Side-chain replacements in a nanobody directed at a PKD domain-containing protein

The target is a PKD domain-containing protein, or possibly one domain of it, from Candidatus Kuenenbacteria bacterium RIFCSPHIGHO2_12_FULL_42_14. The site combines helical surface, a strand and several loops, with hydrophobic side chains lying among charged ones. All structures and binding effects described here are predicted by computation rather than measured in a laboratory.

Target sequence: MSDKVKFLEKPYLRLRKAEVKGNSVTIGIEKYVLYDFPLGSGKKADEDREALLHLVKDNFAILIDYWAVDWDYDGLTFKSQWQDLRGLGRKTKIVTTEKEHIYEKVGKHTIAVRVVDIFGNDATATMEVKI

Starting nanobody (VHH): QVQLQESGGGLVQAGGSLRLSCAASGTPIIIYSVGWYRQAPGKERELVAGITINRSTEYADSVKGRFTISRDNAKNTVYLQMNSLKPEDTAVYYCAVLGSPREFDPDDAIYWGQGTQVTVSS

Computed backbone of the complex, before any changes:
Amino acid sequence: MSDKVKFLEKPYLRLRKAEVKGNSVTIGIEKYVLYDFPLGSGKKADEDREALLHLVKDNFAILIDYWAVDWDYDGLTFKSQWQDLRGLGRKTKIVTTEKEHIYEKVGKHTIAVRVVDIFGNDATATMEVKI
Amino acid sequence: QVQLQESGGGLVQAGGSLRLSCAASGTPIIIYSVGWYRQAPGKERELVAGITINRSTEYADSVKGRFTISRDNAKNTVYLQMNSLKPEDTAVYYCAVLGSPREFDPDDAIYWGQGTQVTVSS
Repeated sequence: MSDKVKFLEKPYLRLRKAEVKGNSVTIGIEKYVLYDFPLGSGKKADEDREALLHLVKDNFAILIDYWAVDWDYDGLTFKSQWQDLRGLGRKTKIVTTEKEHIYEKVGKHTIAVRVVDIFGNDATATMEVKI
Repeated sequence: QVQLQESGGGLVQAGGSLRLSCAASGTPIIIYSVGWYRQAPGKERELVAGITINRSTEYADSVKGRFTISRDNAKNTVYLQMNSLKPEDTAVYYCAVLGSPREFDPDDAIYWGQGTQVTVSS
């Protein structure tokens, strides 16, 4: 045995720096990186892996099934207040990567973003904004 | 613009075989789940077979063991191999690309083909 413990890398999710204009905040996904495409083994799987990697380098959003935002995350329970899903009769078939929100209250808000990819992996990231 | 073109339909005697092809253009199908559906006159469109991005498959009970769905992502094409055909398999067959990576509800289809007729005579 090689004595090496095998583990799977979790997806990497990075948010863009929030753009604050008055009580309006625009957030977005800067990067989503998946280190393992669970496509099985063999020659066809390897070809698929290479083809998909090429497409992802052009646009990482093709990996995203949907993403959702909790605009006032309490640190305990994610509450999906807005989401974008690919393919639901929208003008675009790939999800968008940014969203604007208008806050009614001044102060510090914690934003949580959850991404679910086309293989069923998920990742969450948070950020704070001050209105 | 995305287009799906089915081919391979036709008239075949019961017990025979056909292979349907769904060739896509305008989008790489590697990022989508794909389904084959059929609609006989006076009936609702029903799922026949679906294949996910990671090649997991789902089949209607009426075709299990007789039909096989597969995908060739390099050719941007999905196939339906239909063996041991029965008159009850007579229908227009449609392929669809789905928004969901895991479900094959026809209401979630984002692109449909034009359909190909399959007629199975006794």

Numbering is sequential along each chain, not by an antibody scheme. Initially, the binder's CDR1 meets target D48, L55, I62 and R86; CDR2 meets target L39, D48, I118 and F119; and CDR3 meets target D65, R86, G87, K93 and I118. Each candidate carries replacements in the binder and is made from, and compared with, the incumbent, the best design so far.

Candidate 1. I31F, in CDR1, leaves predicted binding about the same. Like isoleucine, the phenylalanine packs against target I62 and keeps a backbone hydrogen bond to target R86, and it also reaches target L55 and I94. Binder R55 meanwhile comes near the like-charged target K44, which may offset the added packing. The replacement is dropped.

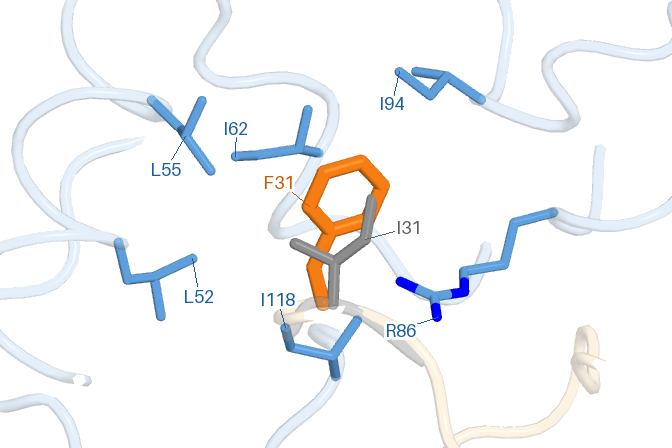
I31F is shown with target L55, I62, R86 and I94, with the old side chain in gray, the new one in orange and target residues in blue. The close-ups each come from a single predicted structure, whose polar contacts are dashed; the text goes by what most predictions agree on, which may be fewer bonds.

Candidate 2. Y32L in CDR1 and I110H in CDR3 together make little predicted difference. Position 32 moves from target R86 to L88, while the histidine keeps isoleucine's contact with target G87, adds L88 and hydrogen-bonds to the backbone of L88 and G89. Binder I31 gains target I118, but binder G99 loses its backbone hydrogen bond to target R86. Gains and losses may cancel, and neither replacement is kept.

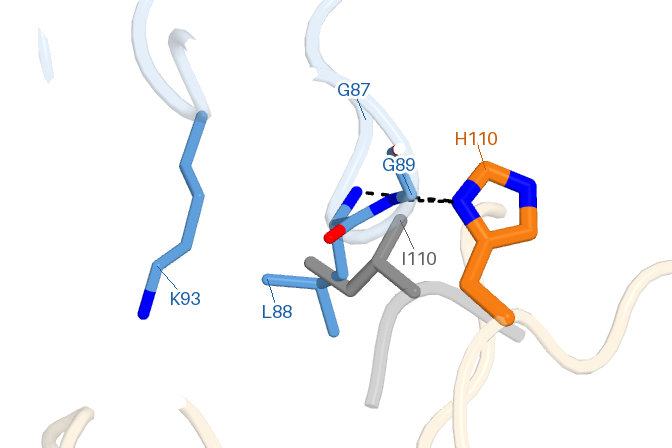
I110H is shown beside target G87, L88, G89 and K93.

Candidate 3. With R55Y, in CDR2, predicted binding is essentially unchanged. Arginine's salt bridge to target D48 gives way to a hydrogen bond with the same residue and packing against target K44 and D48. A neutral, polar ring seems an adequate substitute here, but the incumbent stands.

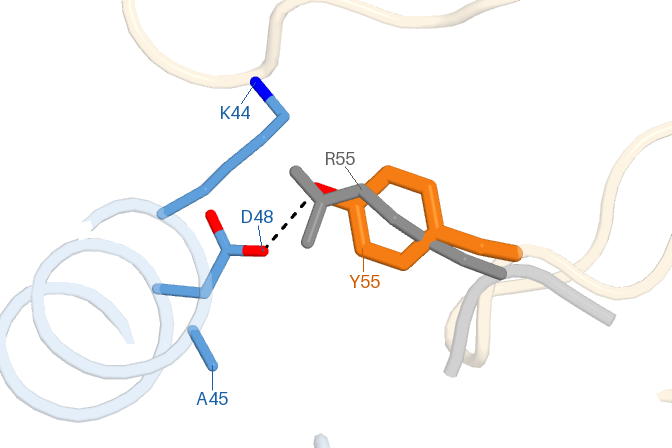
R55Y is shown with target K44, A45 and D48.

Candidate 4. Y111R, in CDR3, is predicted to weaken binding. Tyrosine lies against target K93, whereas arginine only grazes target T92. An aromatic ring can rest on the hydrocarbon stem of a lysine, while a second positive charge is probably unwelcome there. Other CDR3 contacts also disappear: binder G99 with target R86, binder P101 with target I118, and the salt bridge from binder R102 to target D65. Y111 stays.

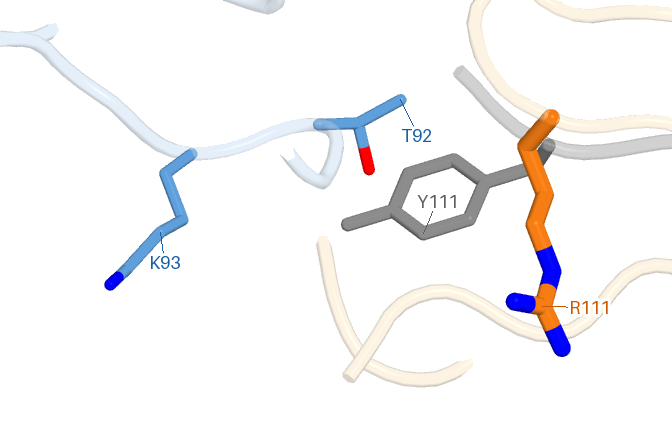
Y111R is shown near target T92 and K93.

Candidate 5. The candidate carrying I30W in CDR1 and P101N in CDR3 is predicted to bind far worse. Position 30 exchanges target D48 for A51 and L52. Proline packs on target D65 and I118, but asparagine retains only a glancing contact with I118, and the binder shifts on the target. Either tryptophan's bulk or the loss of proline's rigid, nonpolar ring could be responsible. Both replacements are discarded.

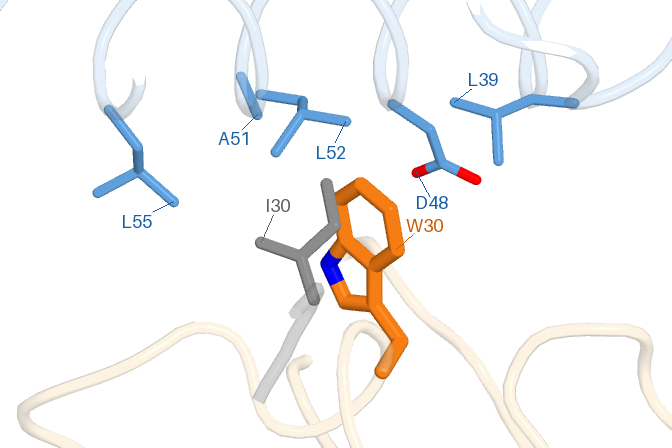
I30W is shown with target D48, A51, L52 and L55.

Candidate 6. R55F has no appreciable effect on predicted binding. The salt bridge to target D48 goes, and phenylalanine merely brushes target L39 and D48. A new salt bridge between binder D72 and target K44 may compensate. As with tyrosine, this design tolerates the loss of arginine without benefiting, so R55 remains.

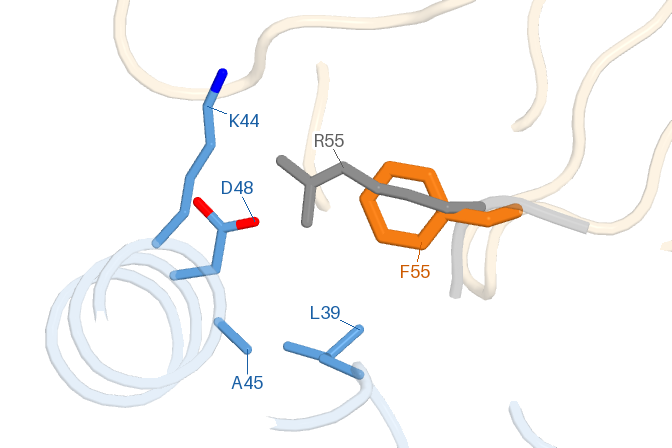
R55F is shown among target L39, K44, A45 and D48.

Candidate 7. N54K, in CDR2, is predicted to strengthen binding. Asparagine contacts target L39, whereas lysine packs against target P38 and F119. No salt bridge appears, so the benefit plausibly comes from laying a longer hydrocarbon chain against these nonpolar rings. This candidate becomes the incumbent.

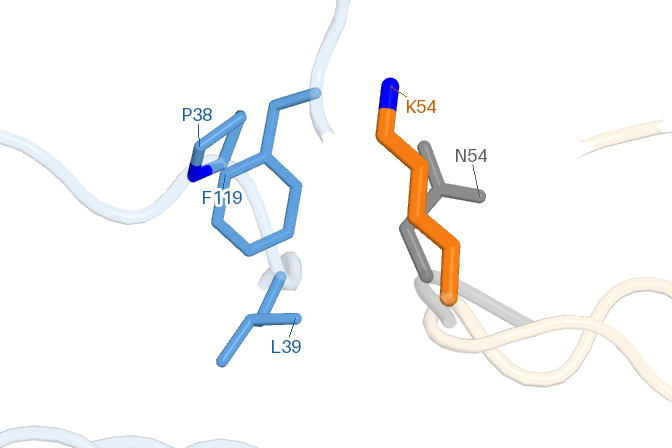
N54K is shown with target P38, L39 and F119.

Candidate 8. Combining I53Q in CDR2 with Y111R gives a design predicted to bind far worse. Glutamine still touches target I118 and F119, though it brings a polar amide to a hydrophobic patch. Arginine gives up target K93 and finds no stable partner. The binder repositions, and its I31, Y32 and R55 lose their packing on target I62, R86 and K44, respectively. Y111R is already unfavorable alone, so the cost of I53Q is uncertain. Neither is retained.

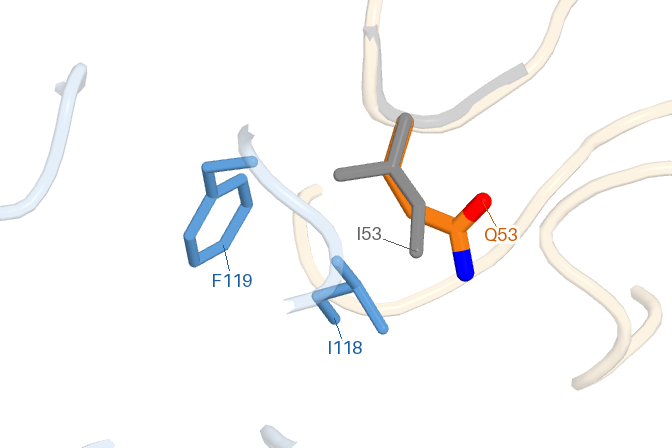
I53Q is shown with target I118 and F119, with the old binder superimposed on the new pose.

Candidate 9. I31W is predicted to weaken binding greatly. The backbone hydrogen bond to target R86 survives, but packing on target I62 gives way to a hydrogen bond with its backbone and to contacts with target R86, T92, K93 and I94. Binder G99 loses its hydrogen bond to target R86. Since phenylalanine is tolerated here, the larger indole may exceed the available room despite touching more of the target. The incumbent is unchanged.

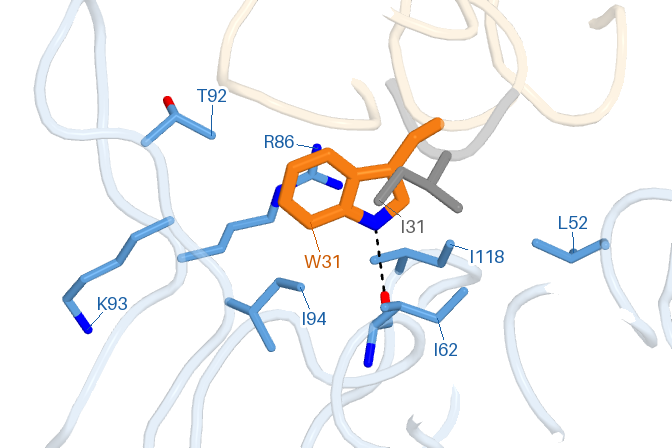
I31W is shown with target I62, R86, T92, K93 and I94.

Candidate 10. I53V is predicted to bind about as well as the incumbent. The shorter valine keeps target F119 but no longer reaches I118. Binder K54 gains a hydrogen bond to the backbone of target F119 and binder N73 packs on target D48, while binder R55 loses its packing on target K44. A smaller hydrophobe appears sufficient, but it is not adopted.

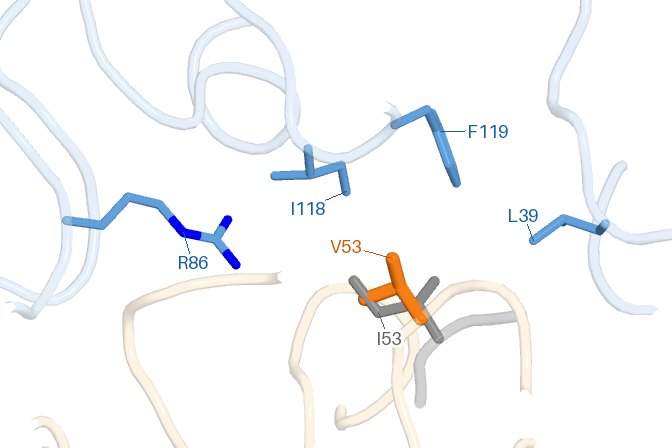
I53V is shown with target I118 and F119.

Candidate 11. With T27W, in CDR1, the nanobody is predicted to bind better. Threonine makes no persistent target contact, whereas tryptophan packs against target K93, and binder Y32 gains a hydrogen bond to that lysine's backbone. The broad ring probably covers previously unused surface along the lysine side chain. T27W joins N54K in the incumbent.

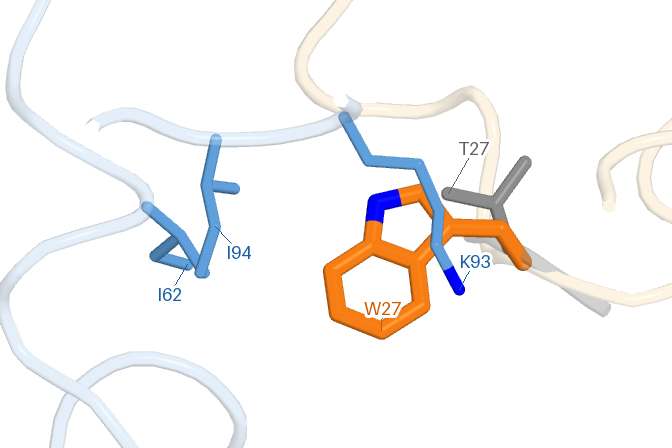
T27W is shown beside target I62, K93 and I94.

Candidate 12. R55H is predicted to bind far worse. Arginine's packing on target K44 and salt bridge to D48 are reduced to a hydrogen bond with D48. Binder D72 gains a salt bridge to target K44 and binder N73 packs on target D48, but binder G99 loses its hydrogen bond to target R86. Tyrosine and phenylalanine also forfeit arginine's salt bridge without penalty, albeit in an earlier design, so the contacts do not readily explain so large a drop. R55 is kept.

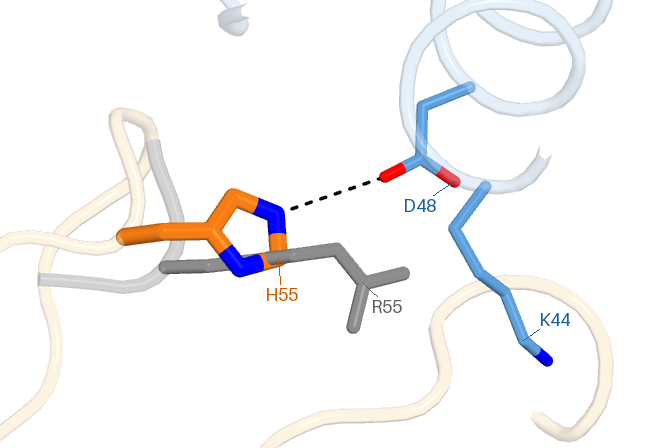
R55H is shown with target K44 and D48.

Candidate 13. I31V and Y32H, both in CDR1, are together predicted to strengthen binding. Valine preserves the contact with target I62 and the backbone hydrogen bond to R86, and adds target I118. Histidine still packs on target K93 but gives up tyrosine's contact with R86 and hydrogen bond to the K93 backbone. Binder W27 now also reaches target I62 and I94, and binder D108 hydrogen-bonds to the backbone of target L88. The smaller side chains may let W27 settle more closely, though neither can be credited alone. Both enter the incumbent.

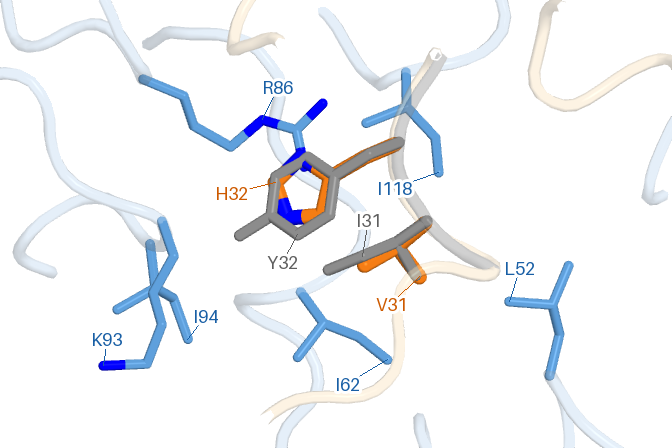
I31V and Y32H are shown with target I62, R86, K93, I94 and I118.

Candidate 14. For G99Y, in CDR3, the prediction is weaker binding. The backbone hydrogen bond to target R86 persists, the ring adds packing on target R86, G87 and T92, and binder R102 hydrogen-bonds to the backbone of target I118. However, binder I30, H32 and D108 lose their contacts with target L52, K93 and L88, respectively. Bulk in place of glycine seems to displace other parts of the interface, and G99 stays.

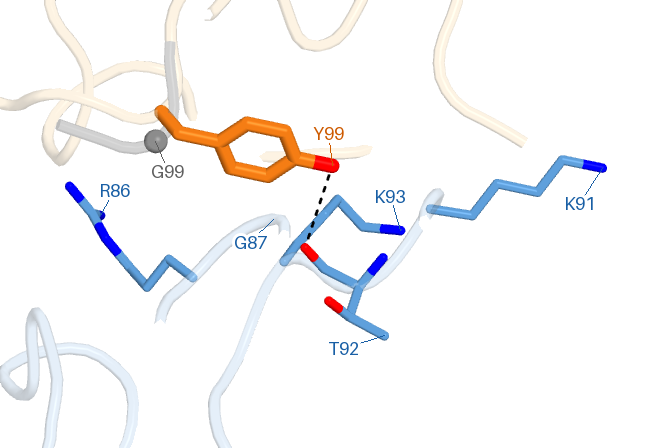
G99Y is shown with target R86, G87, T92 and K93.

Candidate 15. Y111F leaves predicted binding much as it is. Phenylalanine packs on target K93 as tyrosine does, and binder A109 gains a backbone hydrogen bond to target K91. Given the result with arginine, the ring appears to matter more than its hydroxyl. The replacement is not carried forward.

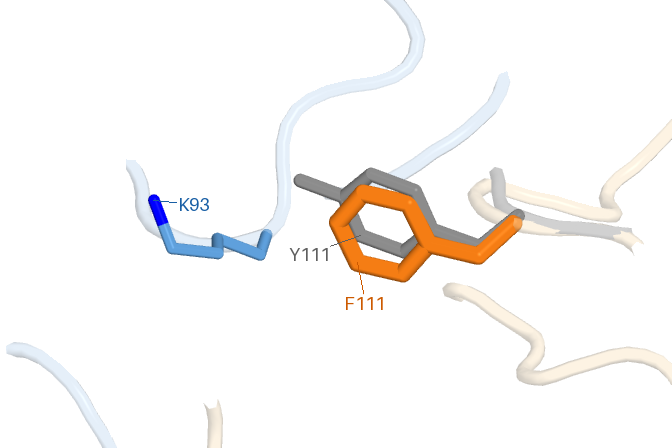
Y111F is shown against target K93.

The best design overall is candidate 13, which carries T27W, I31V, Y32H and N54K. It is predicted to bind far better than the starting nanobody, and its interface is modelled with confidence.

Final sequence: QVQLQESGGGLVQAGGSLRLSCAASGWPIIVHSVGWYRQAPGKERELVAGITIKRSTEYADSVKGRFTISRDNAKNTVYLQMNSLKPEDTAVYYCAVLGSPREFDPDDAIYWGQGTQVTVSS

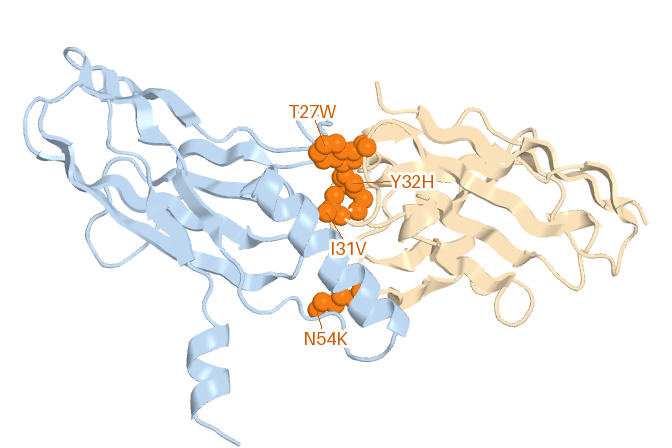
The final complex is shown with the target in pale blue, the binder in pale orange and the side chains that differ from the start as orange spheres.

The predictions favor aromatic rings around target K93: tryptophan at binder position 27, which also covers target I62 and I94, and tyrosine or phenylalanine at 111. Beside them, they favor the compact pair V31 and H32, with the backbones of binder 31 and G99 hydrogen-bonded to target R86. The nonpolar patch at target P38, I118 and F119 suits isoleucine or valine at binder 53 and lysine's long chain at 54. The acidic target residues D48 and D65 are met by binder R55 and R102, although tyrosine and phenylalanine are tolerated at 55 in the starting design.

The predictions disfavor tryptophan at binder 31, histidine at 55, tyrosine at 99 and arginine at 111, as well as I30W combined with P101N. On this target, added bulk is predicted to help where it reaches unused surface, and to hurt where it appears to displace existing contacts.